A tyrosine is the lone aromatic residue in this site on 4-carboxymuconolactone decarboxylase, a largely polar surface formed by helices and a short loop. The binder is a nanobody, numbered sequentially along its chain rather than by an antibody scheme. All structures and effects on binding described here are computed, not measured.

Target sequence: MTEDERYAAGLEVRRAVLGDKHVNRSLDNRTALTDEFQNLITRYAWGEIWTRPGLPRHTRSLLTIAMMVSLNRSEELALHLRAAKNNGVTRDEIKEVLMQTAIYAGVPAANSAFHLAQKVFDEMDADTGA

Starting nanobody: DVQLVESGGGVVQPGGSLRLSCVASGYTSSIILIGWYRQAPGKEREKVAHIEITGYIDYADSAKGRFTISRDESKNTVYLQMNSLRPEDTAAYYCRALTLYRPSQYWGQGTLVTVSS

Modelled complex:
């Protein structure tokens, strides 16, 4: 696999996981400082890891949410909560992941994650009129 | 290195059409995105449209429904078909390519589009 082939595969899966609007904004916001880093992310986070057949995108999305809770990465958590439906993850499954993190990452982190999840879901419902 | 040469600019009346061309040469296999930006007098340069290596096309809101970007890979050429032109489309139009390698961005010299009655 050439580097441009890895980039193309990564960009395709990045759009499928995070959505076209997010990826369009990311590409629009590239600067001389961030260009090469964004190319690295697209090739290796998306083109190399998210394309692996060993776990489906659904499972990878759940793992990523759990890691973002555990690492206190609230901006990235919000992004992946919003993206979860693109990967076939339900809100009931998100609840189960957050319940799990209460035990293994701590109740305060899980509590914060539940508040953020509620906020994200409310925003998504308002965007769709649902 | 990559070189980008634009052509097809000119003066048209409102409601008219123009087709811009951007010919890419050099190490074009490194291009991951190619498209069009514009800069009106006194304004910041803004995206018009681009084509990604995957074939995905993104249009700025101002271009949707009026402009069409396309690519002829056999000629290493990207086109911008501009229809229903308005005075606010008056700008210098630039071809831009992103690549995986350094330099990661390349710009053409620009082609001027003037829409006036």

At the outset, binder I32 in CDR1 and L100 in CDR3 lie against that tyrosine, target Y7. In CDR2, E52 forms a salt bridge with target R15, while framework residue K47 pairs with target D28. Each step applies swaps to the working design, the best binder so far, and is compared with it.

Step 1 combines D58Q in CDR2 with R102D in CDR3 and is predicted to impair binding. Binder D58 had hydrogen-bonded to target N24, despite lying near the like charge of target D28, and R102 had formed a salt bridge with target E36. The variant has no reliable modelled pose. Placing an acid opposite E36 is a plausible cost, but the two swaps cannot be separated.

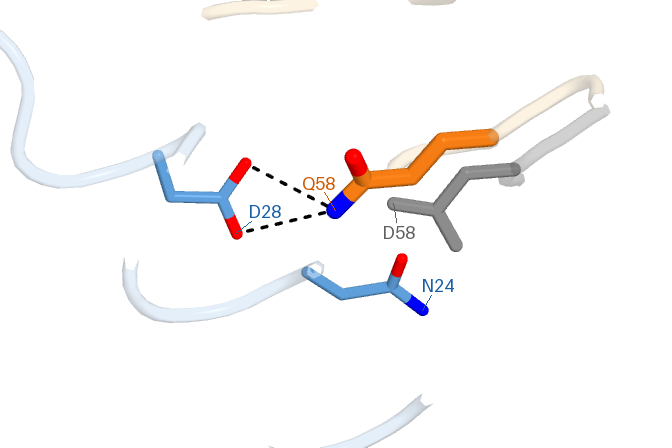
Binder swap D58Q near target N24 and D28, with the old side chain gray, the new one orange and target residues blue. These views use one predicted model apiece and draw its polar contacts as dashes; the text follows the consensus of the predictions, so the two can differ.

Step 2, Y56Q in CDR2, is strongly disfavored by the calculation. The tyrosine had rested against target R15 and D20 and hydrogen-bonded to target N24; with glutamine, the binder cannot be placed with confidence. Glutamine can also form hydrogen bonds, so the broad, rigid ring is probably what is missed.

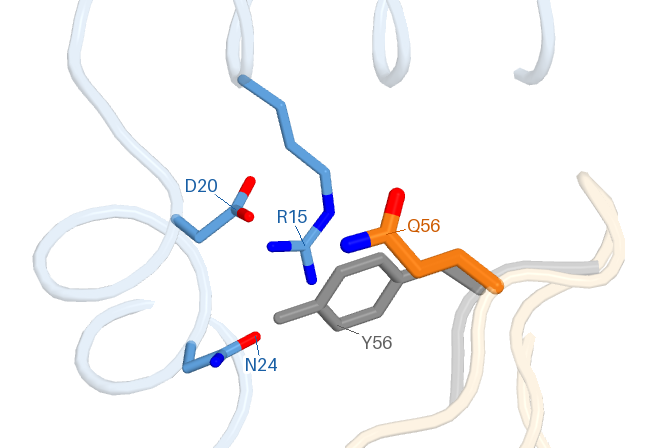
Binder swap Y56Q with target R15, D20 and N24.

Step 3 introduces L33Y in CDR1 with L98I, S104G and Q105L in CDR3, and is predicted to strengthen binding. Where binder L33 only grazed target L27, tyrosine packs against it and hydrogen-bonds to target D28. Binder I98 adds target L27 to the contact that leucine made with target R30. Binder S104 and Q105 give up hydrogen bonds to target D35, but L105 now lies across target R30, T31 and D35.

Elsewhere, binder R96 gains a hydrogen bond to the backbone of target L27, Y56 gains one to target R15, and T54 touches target E12. Better nonpolar packing may outweigh the lost polar bonds, though this step credits no single swap. All four enter the working design.

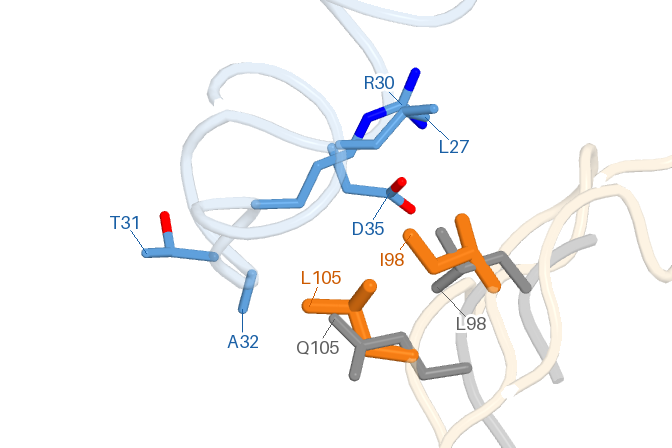
Binder swaps Q105L and L98I with target L27, R30, T31, A32 and D35.

Step 4, T54G with D58E in CDR2, ranks far worse. Binder T54 had packed against target A8 and E12, and D58 had bonded to target N24. No dependable pose remains. Glycine removes a side chain and may loosen the loop, while the longer glutamate could overshoot N24 or approach target D28; either might be responsible.

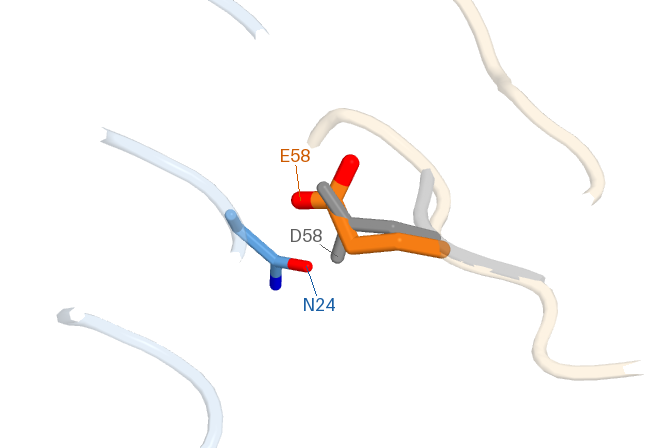
Binder swap D58E beside target N24.

Step 5 makes Y33L, R102P, G104S and L105Q, and underperforms badly in silico. Three of these restore starting residues, removing the tyrosine that met target L27 and D28 and the leucine that covered target R30, T31 and D35. Proline also eliminates the charge that paired with target E36 and constrains the CDR3 backbone. The resulting pose is too uncertain to apportion the loss.

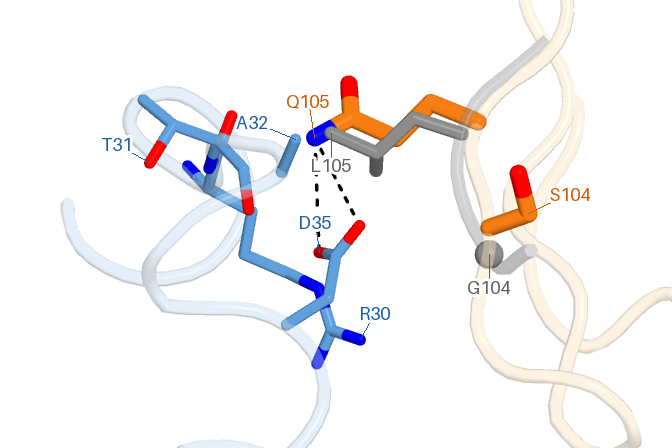
Binder swaps L105Q and G104S with target R30, T31, A32 and D35.

Step 6, Y101R in CDR3, is predicted to improve binding. The tyrosine had only brushed target E3 and D4, and the arginine makes no persistent contact, so direct interactions do not explain the gain. A positive charge near these acids may offer longer-range attraction. R101 is carried forward.

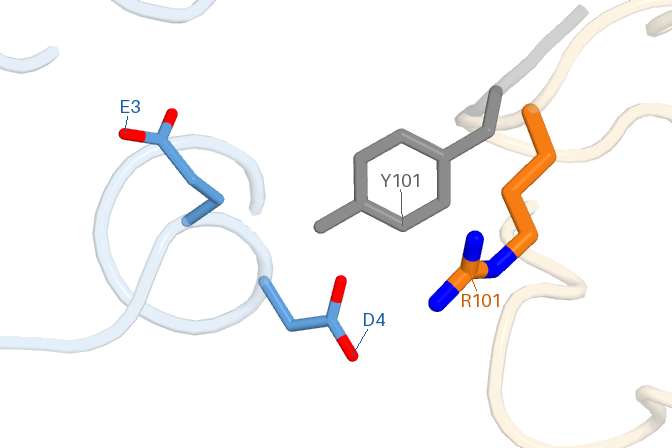
Binder swap Y101R near target E3 and D4.

Step 7, Y33S, is predicted to weaken binding sharply. Serine retains a hydroxyl but holds neither target L27 nor D28. Binder I98 also loses target L27, and R96 loses a hydrogen bond to the backbone of target R30. New packing by binder I53 on target D4 and A8, and by L100 on target R43, does not compensate. This isolated swap suggests that the tyrosine ring both carries its hydroxyl out to D28 and supports neighboring contacts.

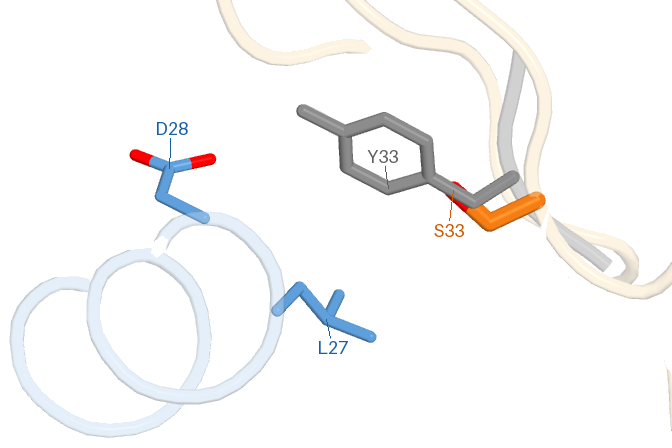
Binder swap Y33S with target L27 and D28.

Step 8 brings together S29P, Y33D, D58F and R96K, and is disfavored by the calculation. Binder position 29 loses only a marginal touch with target D4, but D33 gives up target L27 and D28, and F58 merely skims target N24. Binder R96 had hydrogen-bonded to the backbone of target L27, D28 and R30, whereas lysine, lacking the broad guanidinium group, finds no lasting partner. Binder E52 and I98 also lose target L27, and Y56 loses its bond to target R15, although I53 gains target A8. The contacts do not explain why so many losses cost less than Y33S alone.

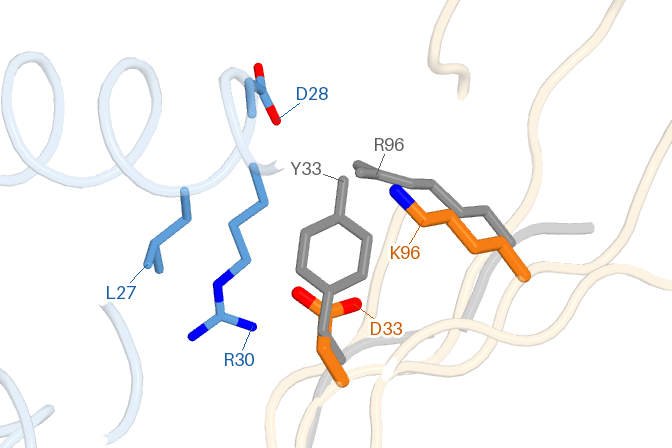
Binder swaps R96K and Y33D with target L27, D28 and R30.

Step 9, D58G with L105V, ranks worse. Glycine abandons the hydrogen bond to target N24, against which binder Y56 now packs. The shorter valine keeps target D35 but no longer reaches target R30 or T31. Relieving the like-charge pairing with target D28 apparently cannot offset these combined losses.

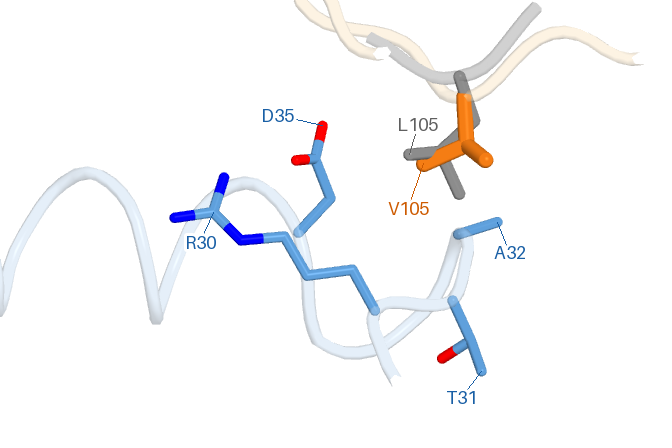
Binder swap L105V with target R30, T31, A32 and D35.

Step 10, I53D in CDR2 with T99V in CDR3, outperforms the working design in silico. Binder I53 had packed on target Y7, and T99 had lightly touched target D35 and N39; neither replacement makes a stable contact. Binder Y56 gains packing on target N24, while E52 loses target L27 and L100 loses target N39. These contacts offer no clear explanation, and an effect on loop shape is only a possibility. Both swaps are kept.

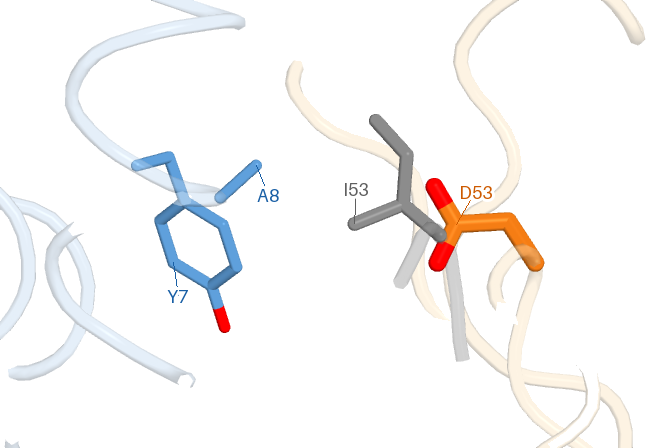
Binder swap I53D near target Y7 and A8.

Step 11 applies L105Q alone and is predicted to impair binding severely. Glutamine still packs on target R30 and T31 and even hydrogen-bonds to their backbone, but the leucine's contact with target D35 disappears, as does that of binder I98 with target L27. Those new bonds may only replace bonds to water, whereas leucine buries nonpolar surface. This result singles out L105 as valuable among the step 3 swaps.

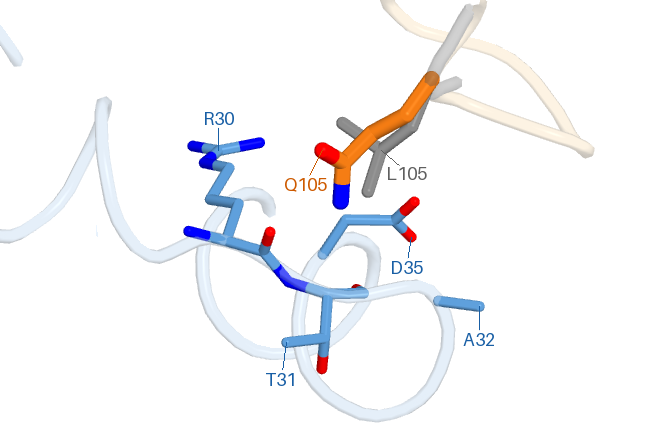
Binder swap L105Q with target R30, T31, A32 and D35.

Step 12, T54S, leaves predicted binding essentially unchanged. By now binder T54 has no steady contact with the target, and serine has none either, so the missing methyl group probably matters little. Binder E52 regains target L27 without evident benefit, and the working design retains threonine.

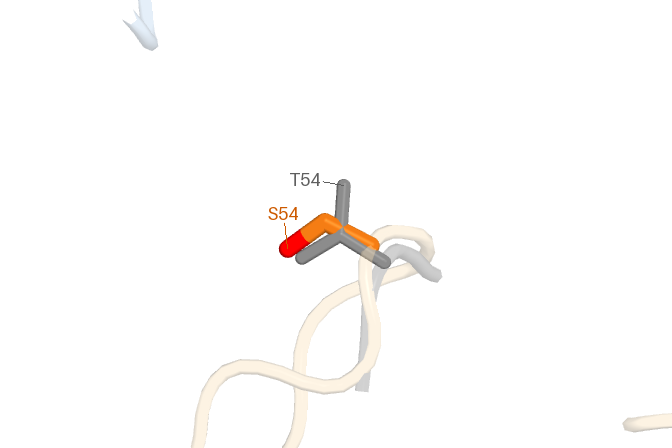
Binder swap T54S, with no target residue close enough to be drawn.

Step 13, Y33K with D58N, ranks much worse. Binder Y33 had engaged target L27 and D28, and D58 had bonded to target N24; the variant yields no trustworthy pose. Lysine could in principle pair with D28, but lacks a flat face for L27. Losing the ring fits step 7, although the asparagine may contribute too.

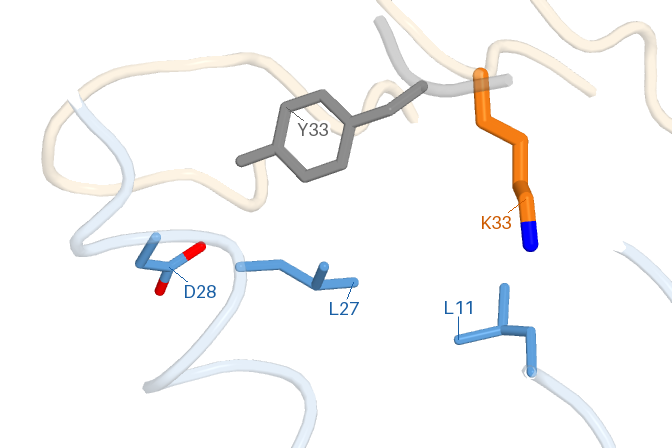
Binder swap Y33K with target L11, L27 and D28.

Step 14, I32F with Y56L, is heavily disfavored by the calculation. Binder I32 had packed on target Y7, while Y56 had lain against target R15, D20 and N24 and hydrogen-bonded to R15 and N24. The model finds no convincing placement. Leucine cannot supply those bonds or the ring implicated in step 2, and phenylalanine may crowd Y7, but neither effect is isolated.

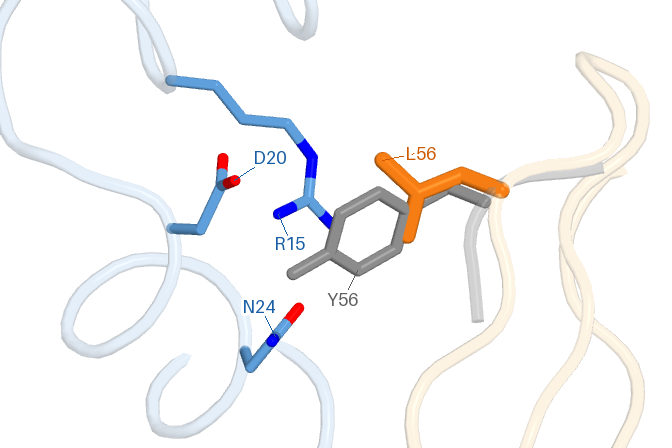
Binder swap Y56L with target R15, D20 and N24.

Step 15 combines I32Y, Y56I, R96K and L100R, and is predicted to weaken binding greatly. The swaps replace binder I32 and L100, both against target Y7, together with the ring at 56 and the arginine bonded to the backbone of target L27 and R30. No credible pose emerges. Arginine at 100 might have paired with target D4, which leucine touched, but any such benefit is hidden among the other changes.

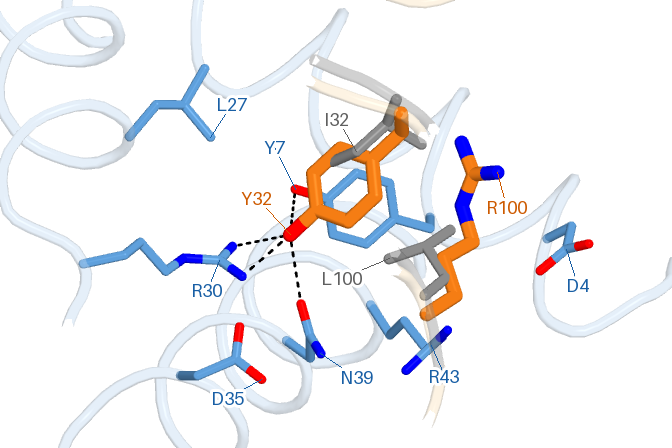
Binder swaps L100R and I32Y with target D4, Y7, L27, R30, D35, N39 and R43.

The best design overall is the one reached at step 10, carrying L33Y, I53D, L98I, T99V, Y101R, S104G and Q105L. It ranks far better than the start in silico, and its interface is predicted with confidence.

Final nanobody: DVQLVESGGGVVQPGGSLRLSCVASGYTSSIIYIGWYRQAPGKEREKVAHIEDTGYIDYADSAKGRFTISRDESKNTVYLQMNSLRPEDTAAYYCRAIVLRRPGLYWGQGTLVTVSS

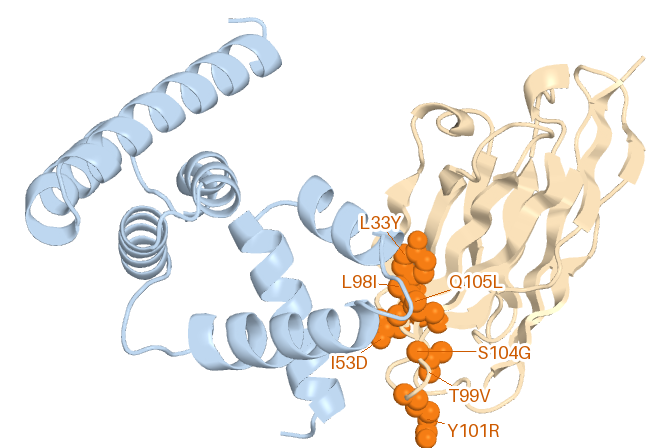
The final complex, with the target pale blue, the binder pale orange and side chains that differ from the start shown as orange spheres.

The predictions favor a binder that lays rings and nonpolar side chains over this polar surface. The clearest preferences, each supported by a single swap, are for tyrosine at binder position 33 against target L27 and D28, tyrosine at 56 against target R15, D20 and N24, and leucine at 105 across target R30, T31 and D35. Arginine is also preferred to tyrosine at 101, near the target's acidic N-terminus, though it makes no steady contact.

Less directly supported are aliphatic residues at binder positions 32 and 100 for target Y7 and at 98 for target L27, arginine at 96 for the backbone around target L27 and R30, and aspartate at 58 for target N24. Every variant lacking D58 ranks worse, but always with other swaps present. The modelled interface also keeps salt bridges from binder K47, E52 and R102 to target D28, R15 and E36, respectively. The calculations argue against giving up either tyrosine ring, trading L105 for a polar residue merely to gain hydrogen bonds, or replacing several established contacts at once.